User: A loop cysteine sits among the mostly helical residues of the binding site on this target, a histidine phosphotransferase family protein from Rhodobacterales.

Target: MRLAFGAASREQVCSRTEILSILDAVAQGGRLRYGWHVSGDVARLDARVALLAAMCVESALPMGGEIDLRKSGADWEVQTQNNRLTLDPNLWGPLGRNACPDDLSAAQVHFGLLGPMAEEAGRTPQVSHGADWVKIAF

Starting minibinder: MSLEEEIERLLRLEQFYLRLLDDVREFVERVQASRDVSHEYKAVLRELYPLFVEYVRRKVRRIRRRIRRLRRRLRRRRR

Modelled complex:
Amino acid sequence: MRLAFGAASREQVCSRTEILSILDAVAQGGRLRYGWHVSGDVARLDARVALLAAMCVESALPMGGEIDLRKSGADWEVQTQNNRLTLDPNLWGPLGRNACPDDLSAAQVHFGLLGPMAEEAGRTPQVSHGADWVKIAF
Amino acid sequence: MSLEEEIERLLRLEQFYLRLLDDVREFVERVQASRDVSHEYKAVLRELYPLFVEYVRRKVRRIRRRIRRLRRRLRRRRR
């Protein structure tokens, strides 16, 4: 656990292979699929923000679907397009304002943590959506 | 993919959650000690932390049960 992890974690990278193995394990037996469209190694702090954002997007897919994670230059996007999208305004409204929602359950805790953890990585989440899509950019 | 490879993936996932738990704890501790952060922000994180611990503990418990089942299957296949 503590093997050089704490001191070097901010400058450490995650390999594509490591991230894919995590996403494959998370996807087993569920209705969700994860498309990791990012090449090469990424900063560990960025990967954590991306995964937290994916957890938020998961809540919008009660019938399952695919969550796609992309990086273009320094910019990240976590998004889904789905005909059965559900955006709870009590969660997504405050998130779009970079604020913590009220009355979070343990199952929803990632909606409260995304902002603070993104700030630690030097990022500010931006939320946008349409009738059948949602995107978190940072 | 072999049972061994699946177990190794789950062990990495378990370690990911345990490291995330440690990272969030350290982050919350830094925020609570900071003089540059509002009292409201500190209070929000203090409220969120036990919820996060509960979330991670649930995930790790399910991962550990899956690993145990796969290890039993691996032992039966070998002898």
């Amino acid at each position: 656990m503590r093997l050089a992890f704490g001191a070097a974690s901010r400058e450490q990278v995650c390999s594509r292979t490591e991230i894919l193995s995590i996403l494959d394990a998370v996807a087993q037996g569920g209705r969700l699929r994860y498309g990791w469209h990012v090449s090469g190694d990424v900063a560990r702090l960025d990967a954590r923000v991306a995964l937290l954002a994916a957890m938020c997007v998961e809540s919008a897919l009660p019938m399952g679907g695919e969550i796609d994670l992309r990086k273009s230059g320094a910019d990240w996007e976590v998004q889904t397009q789905n005909n059965r999208l559900t955006l709870d305004p009590n969660l997504w409204g405050p998130l779009g304002r970079n604020a913590c929602p009220d009355d979070l359950s343990a199952a929803q805790v990632h909606f409260g943590l995304l902002g603070p953890m993104a700030e630690e990585a030097g990022r500010t989440p931006q939320v946008s959506h349409g009738a059948d899509w949602v995107k978190i950019a940072f | 993919m072999s049972l061994e490879e699946e177990i190794e993936r789950l062990l990495r996932l378990e370690q990911f959650y345990l490291r995330l738990l440690d990272d969030v704890r350290e982050f919350v501790e830094r925020v609570q000690a900071s003089r540059d952060v509002s009292h409201e922000y500190k209070a929000v994180l203090r409220e969120l932390y036990p919820l996060f611990v509960e979330y991670v503990r649930r995930k790790v418990r399910r991962i550990r049960r899956r690993i145990r089942r796969l290890r039993r299957r691996l032992r039966r296949r070998r002898r």

How should I read the mutants?

Reply: All structures and binding effects here are computed, not measured. Each mutant is compared with the parent sequence, the best design so far. Mutated residues are the binder's, and the partners they touch are the target's.

User: What about glutamine in place of Arg12, with arginine in place of Tyr41?

Reply: Arg12, in the first helix, hydrogen-bonds to Ser21; Tyr41, in the second, touches Pro116 and hydrogen-bonds to Glu119. The mutant is predicted to bind more tightly and becomes the parent sequence. Gln12 keeps the hydrogen bond, while Arg41 forms a salt bridge with Glu119. That charge pairing may help, though neither mutation is tested alone.

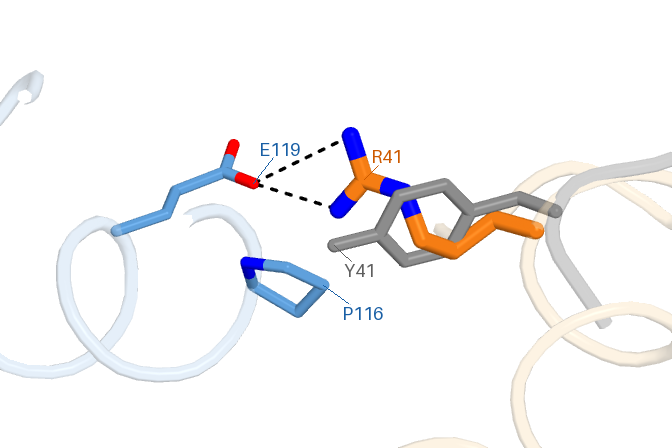
Arginine (orange) in place of Tyr41 (gray), with target Pro116 and Glu119 (blue). Throughout, dashed lines are the polar contacts of just the one model drawn; the text counts only contacts that most of the models share.

User: Glutamine in place of Arg19, and threonine in place of Asp23?

Reply: In the first helix, Arg19 grazes Arg44, and Asp23 forms salt bridges with Arg44 and Arg48. Predicted binding is about the same, so the parent sequence stays. Gln19 has no lasting partner, and Thr23 rests against Arg48. A shift in packing against target Leu113, from binder Leu48 to Val24, doesn't clearly explain why the bridges are dispensable.

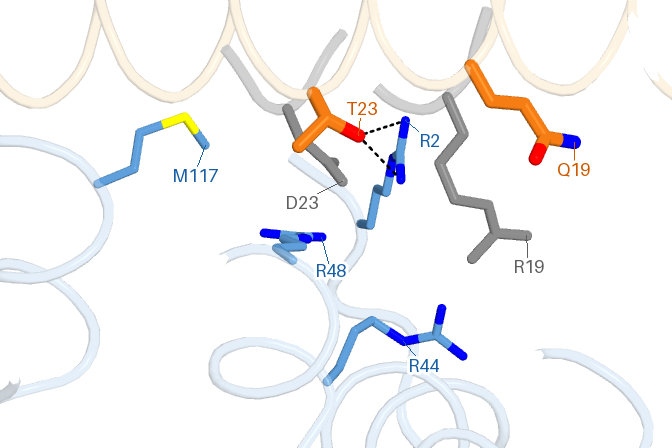
Glutamine and threonine in place of Arg19 and Asp23, with target Arg44 and Arg48.

User: Tryptophan in place of Phe27?

Reply: Phe27, in the first helix, lies against Pro116, Met117 and Glu120. This mutation is predicted to weaken binding. Tryptophan adds contact with Leu113 and a hydrogen bond to Glu120, but binder Val24 loses target Met117. The larger ring may disturb neighboring packing.

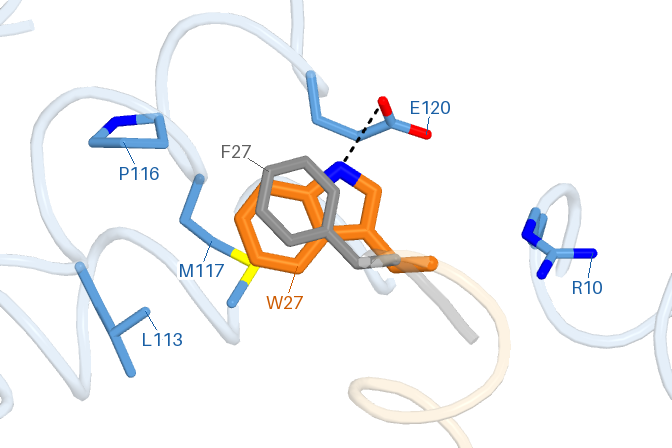
Tryptophan in place of Phe27, with target Leu113, Pro116, Met117 and Glu120.

User: Asparagine in place of Leu10?

Reply: Leu10, early in the first helix, has no consistent partner. The mutation is predicted to strengthen binding and is carried forward. Asn10 only brushes Gln28, so contacts explain little, though an amide may suit this polar edge.

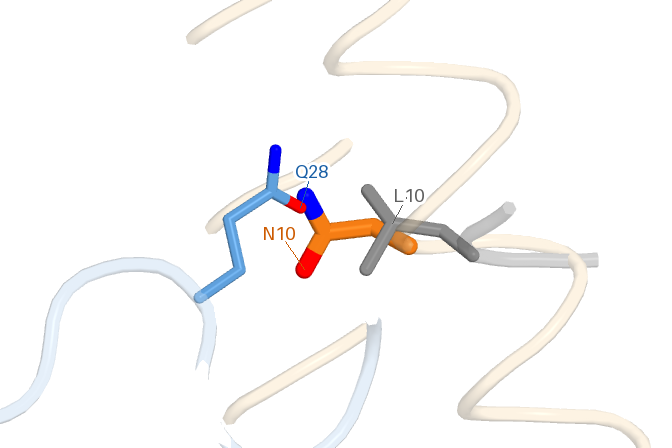
Asparagine in place of Leu10, with target Gln28.

User: Tyrosine in place of Arg9, plus leucine in place of Tyr55?

Reply: Arg9 pairs with Asp24 and touches Gln28; Tyr55, in the second helix, meets Ala106 and Val109. This mutant is predicted to bind far more weakly and cannot be placed reliably on the target. Losing either the salt bridge or the aromatic packing could be responsible.

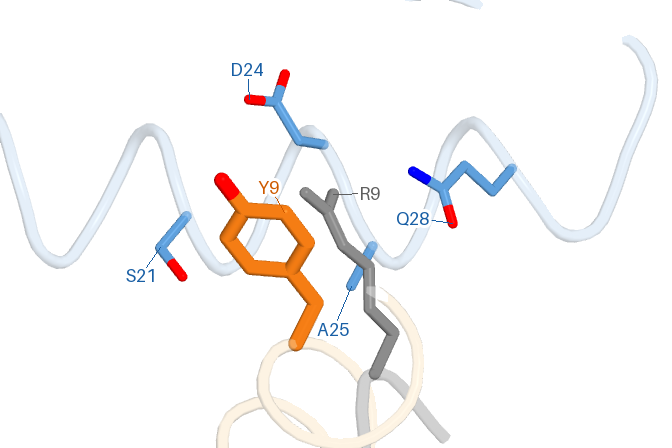
Tyrosine in place of Arg9, with target Asp24 and Gln28.

User: Leucine in place of Phe27, and tyrosine in place of Leu51?

Reply: Phe27 covers Pro116, Met117 and Glu120, while Leu51, in the second helix, nestles against Leu104, Ala106 and Val109. Together the mutations are predicted to weaken binding greatly. The bound arrangement is uncertain; leucine may underfill one spot, or tyrosine crowd the other.

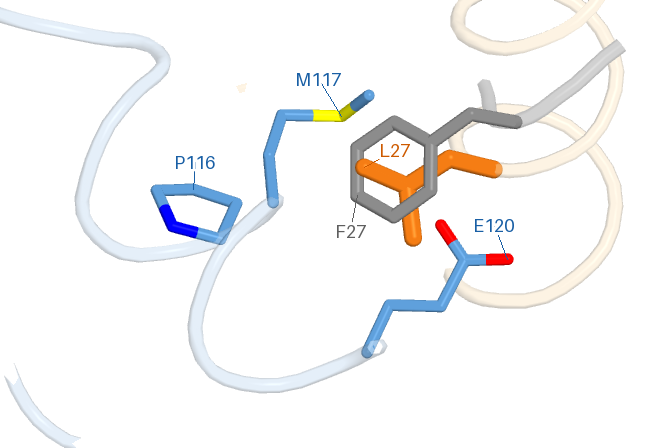
Leucine in place of Phe27, with target Pro116, Met117 and Glu120.

User: Arginine in place of Leu20?

Reply: Leu20, midway along the first helix, just reaches Met55. The mutant is predicted to bind much more weakly. Arg20 makes glancing contact with Arg48, so repulsion between positive charges is a plausible cause.

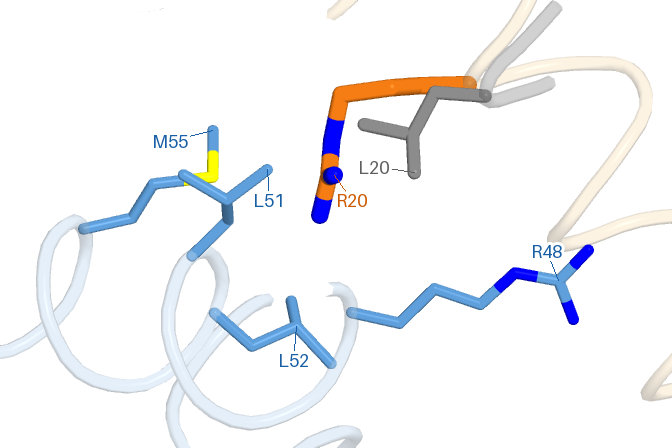
Arginine in place of Leu20, with target Arg48 and Met55.

User: Lysine in place of Arg41, with isoleucine in place of Leu51?

Reply: Arg41 pairs with Glu119, and Leu51 contacts Leu104, Ala106 and Val109. The pair is predicted to weaken binding sharply, leaving no dependable structure. Charge and hydrophobicity are preserved, so lysine's shorter reach or isoleucine's branching may matter.

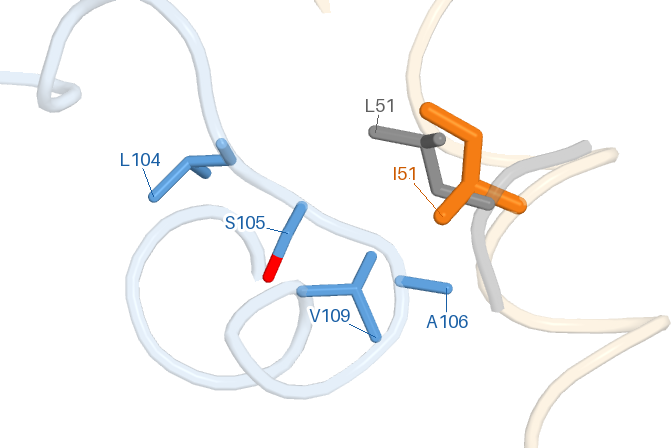
Isoleucine in place of Leu51, with target Leu104, Ala106 and Val109.

User: Methionine in place of Phe16, together with tryptophan in place of Phe27?

Reply: Phe16, in the first helix, sits against target Ile22 and Leu51; Phe27 meets Pro116, Met117 and Glu120. This mutant is predicted to bind far more weakly. Met16 merely skims Ile22, and although Trp27 keeps the old partners, binder Val24 loses Met117. Tryptophan alone costs less, suggesting that Phe16's ring matters.

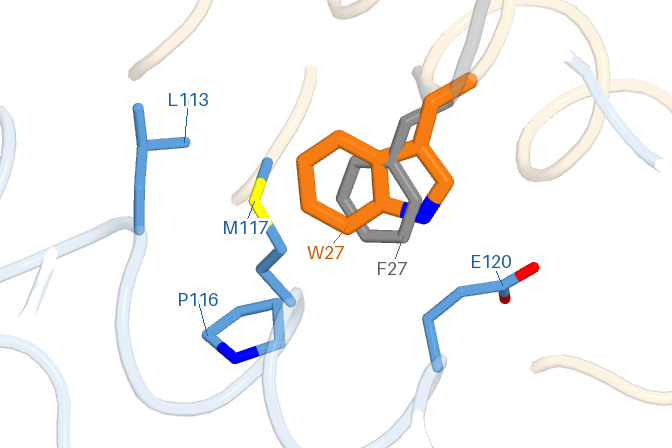
Tryptophan in place of Phe27, with target Pro116, Met117 and Glu120.

User: Isoleucine in place of Met1, and alanine in place of Glu54?

Reply: Met1, at the binder's tip, has no stable contact; Glu54, in the second helix, leans on Ala106. These mutations are predicted to weaken binding. Ile1 remains unengaged and Ala54 hardly reaches Ala106, so lost packing may contribute.

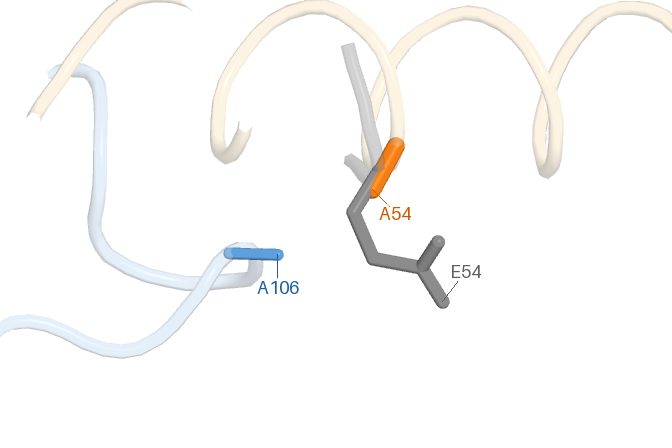
Alanine in place of Glu54, with target Ala106.

User: Histidine in place of Arg30, plus valine in place of Leu48?

Reply: Arg30, in the first helix, pairs with Glu120. Leu48, in the second, touches the loop cysteine, Cys100, along with Val109, Gly112 and Leu113. The mutant is predicted to bind much more weakly. His30 loses the salt bridge, and Val48 retains only Gly112 and Leu113; either loss could matter. Elsewhere, binder Tyr55 gains target His110, while binder Asp23 stops packing against Arg48.

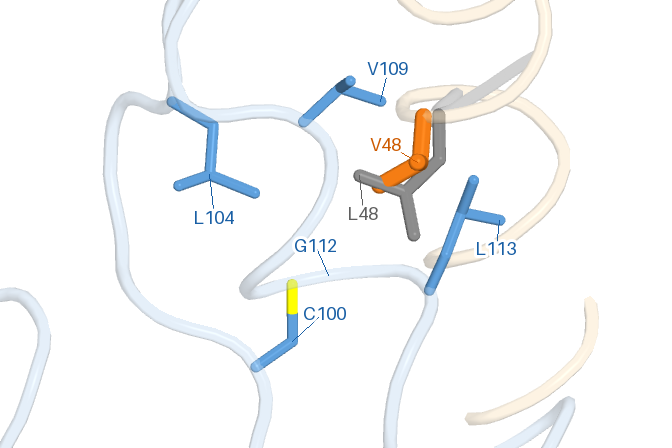
Valine in place of Leu48, with target Cys100, Val109, Gly112 and Leu113.

User: Phenylalanine in place of Arg19, and tyrosine in place of Arg41?

Reply: Arg19 has no persistent partner here, and Arg41 pairs with Glu119. Predicted binding is essentially unchanged, so neither mutation is kept. Phe19 meets Phe5 and Gly6, and Tyr41 regains its original contacts. Binder Phe16 also reaches Phe5, while binder Asp23 loses packing against Arg48. Gains and losses may cancel.

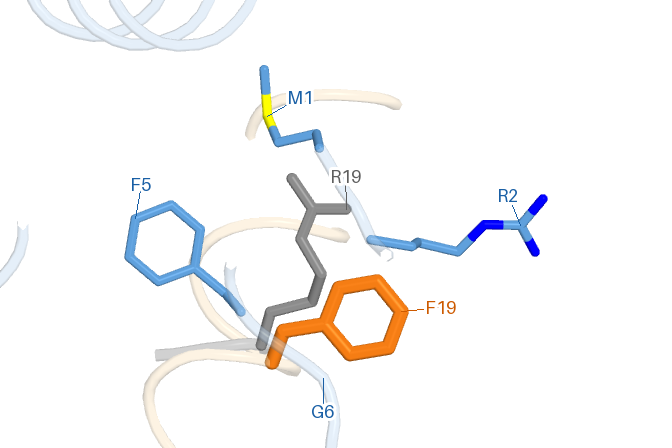
Phenylalanine in place of Arg19, with target Phe5 and Gly6.

User: Tryptophan in place of Leu20, with asparagine in place of Phe52?

Reply: Leu20 grazes Met55, and Phe52, in the second helix, rests on Val109 and Leu113. This mutant is predicted to bind more tightly and becomes the parent sequence. Trp20 lies against Arg48 and Leu52, while Asn52 only brushes the old partners. Binder Val24 and Tyr55 gain target Leu113 and His110, respectively. An aromatic face may suit target Arg48 where another positive charge doesn't, but the two mutations' effects cannot be separated.

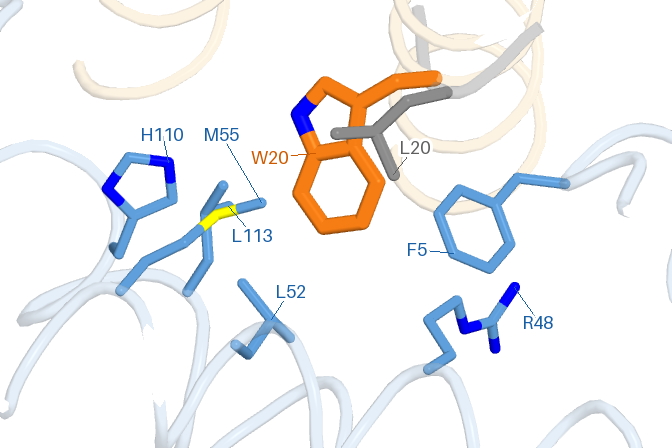
Tryptophan in place of Leu20, with target Arg48, Leu52 and Met55.

User: And tryptophan in place of Phe27 in this parent sequence?

Reply: Phe27 still contacts Pro116, Met117 and Glu120. The mutation is again predicted to weaken binding. Trp27 reaches Leu113 and trades packing against Glu120 for a hydrogen bond. Farther away, binder Arg9 loses Ala25 and Gln28, and binder Asn10 loses a hydrogen bond to Gln28, perhaps because the bulkier ring shifts the helix.

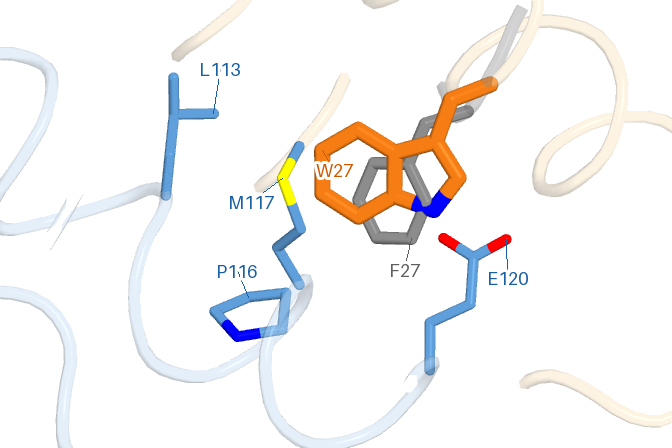
Tryptophan in place of Phe27, with target Leu113, Pro116, Met117 and Glu120.

User: Methionine in place of Glu6?

Reply: Glu6, early in the first helix, now has no regular partner. Predicted binding hardly changes, and the parent sequence stands. Met6 finds no partner either, which probably explains why.

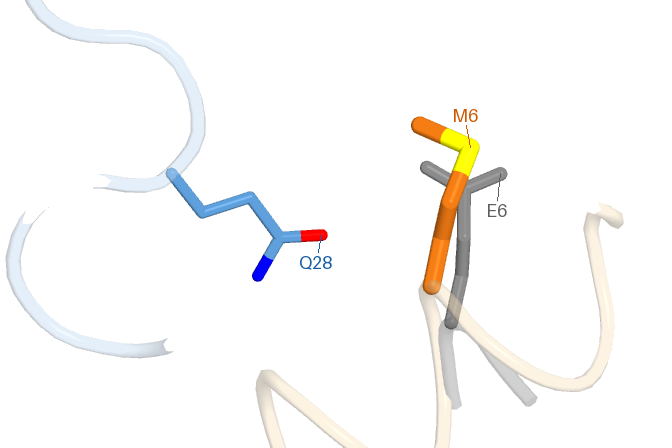
Methionine in place of Glu6, with target Gln28.

User: Methionine in place of Leu45, and threonine in place of Leu51?

Reply: In the second helix, Leu45 touches Pro116, and Leu51 fits against Leu104, Ser105, Ala106 and Val109. The mutant is predicted to bind far more weakly, with no trustworthy bound structure. All three replacements of binder Leu51 share this result, suggesting that leucine's shape matters, though each comes with another mutation.

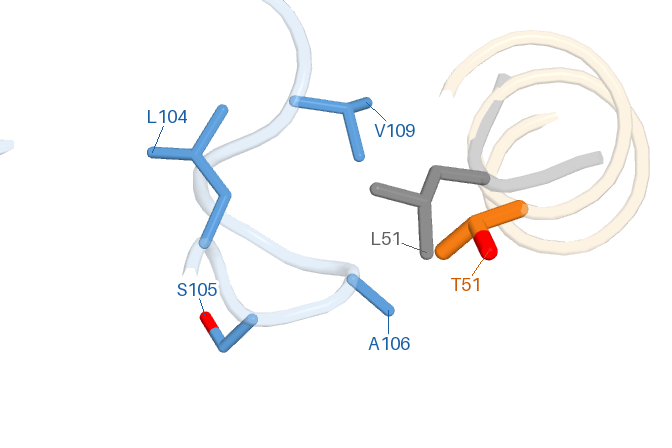
Threonine in place of Leu51, with target Leu104, Ser105, Ala106 and Val109.

User: Which design is best overall?

Reply: The one carrying Asn10, Gln12, Trp20, Arg41 and Asn52, which is predicted to bind far more tightly than the starting design.

Final sequence: MSLEEEIERNLQLEQFYLRWLDDVREFVERVQASRDVSHERKAVLRELYPLNVEYVRRKVRRIRRRIRRLRRRLRRRRR

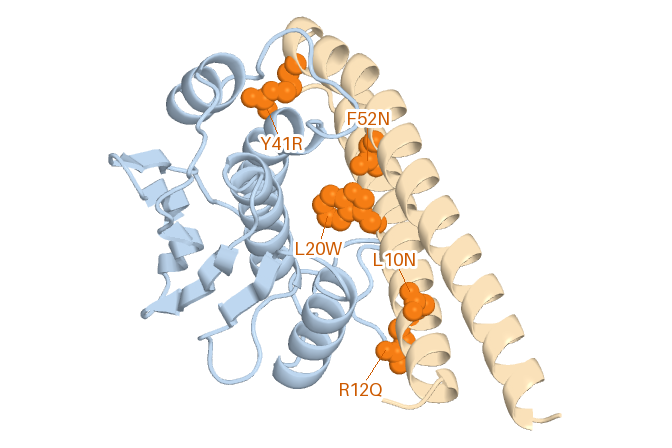
The final complex, with the target pale blue, the binder pale orange and changed side chains as orange spheres.

User: What does this target want from a binder?

Reply: The predictions favor close hydrophobic packing flanked by complementary charges. On the binder's first helix, that means aromatic rings: Phe16 against target Ile22 and Leu51, Trp20 against Arg48 and Leu52, and Phe27 against Pro116 and Met117. On the second, they favor leucines at 48 and 51, facing the target's stretch from Cys100 to Leu113.

Around these, binder Arg9, Arg30 and Arg41 pair with target Asp24, Glu120 and Glu119, respectively, and polar Asn10 meets Gln28. Binder positions 6 and 19 appear tolerant, and 52 need not be aromatic, at least alongside Trp20.

The predictions disfavor arginine at 20 and tryptophan at 27. Less certainly, because the evidence comes from paired mutations, they also disfavor replacing binder Leu51 or shrinking the side chains at 16, 48, 54 and 55.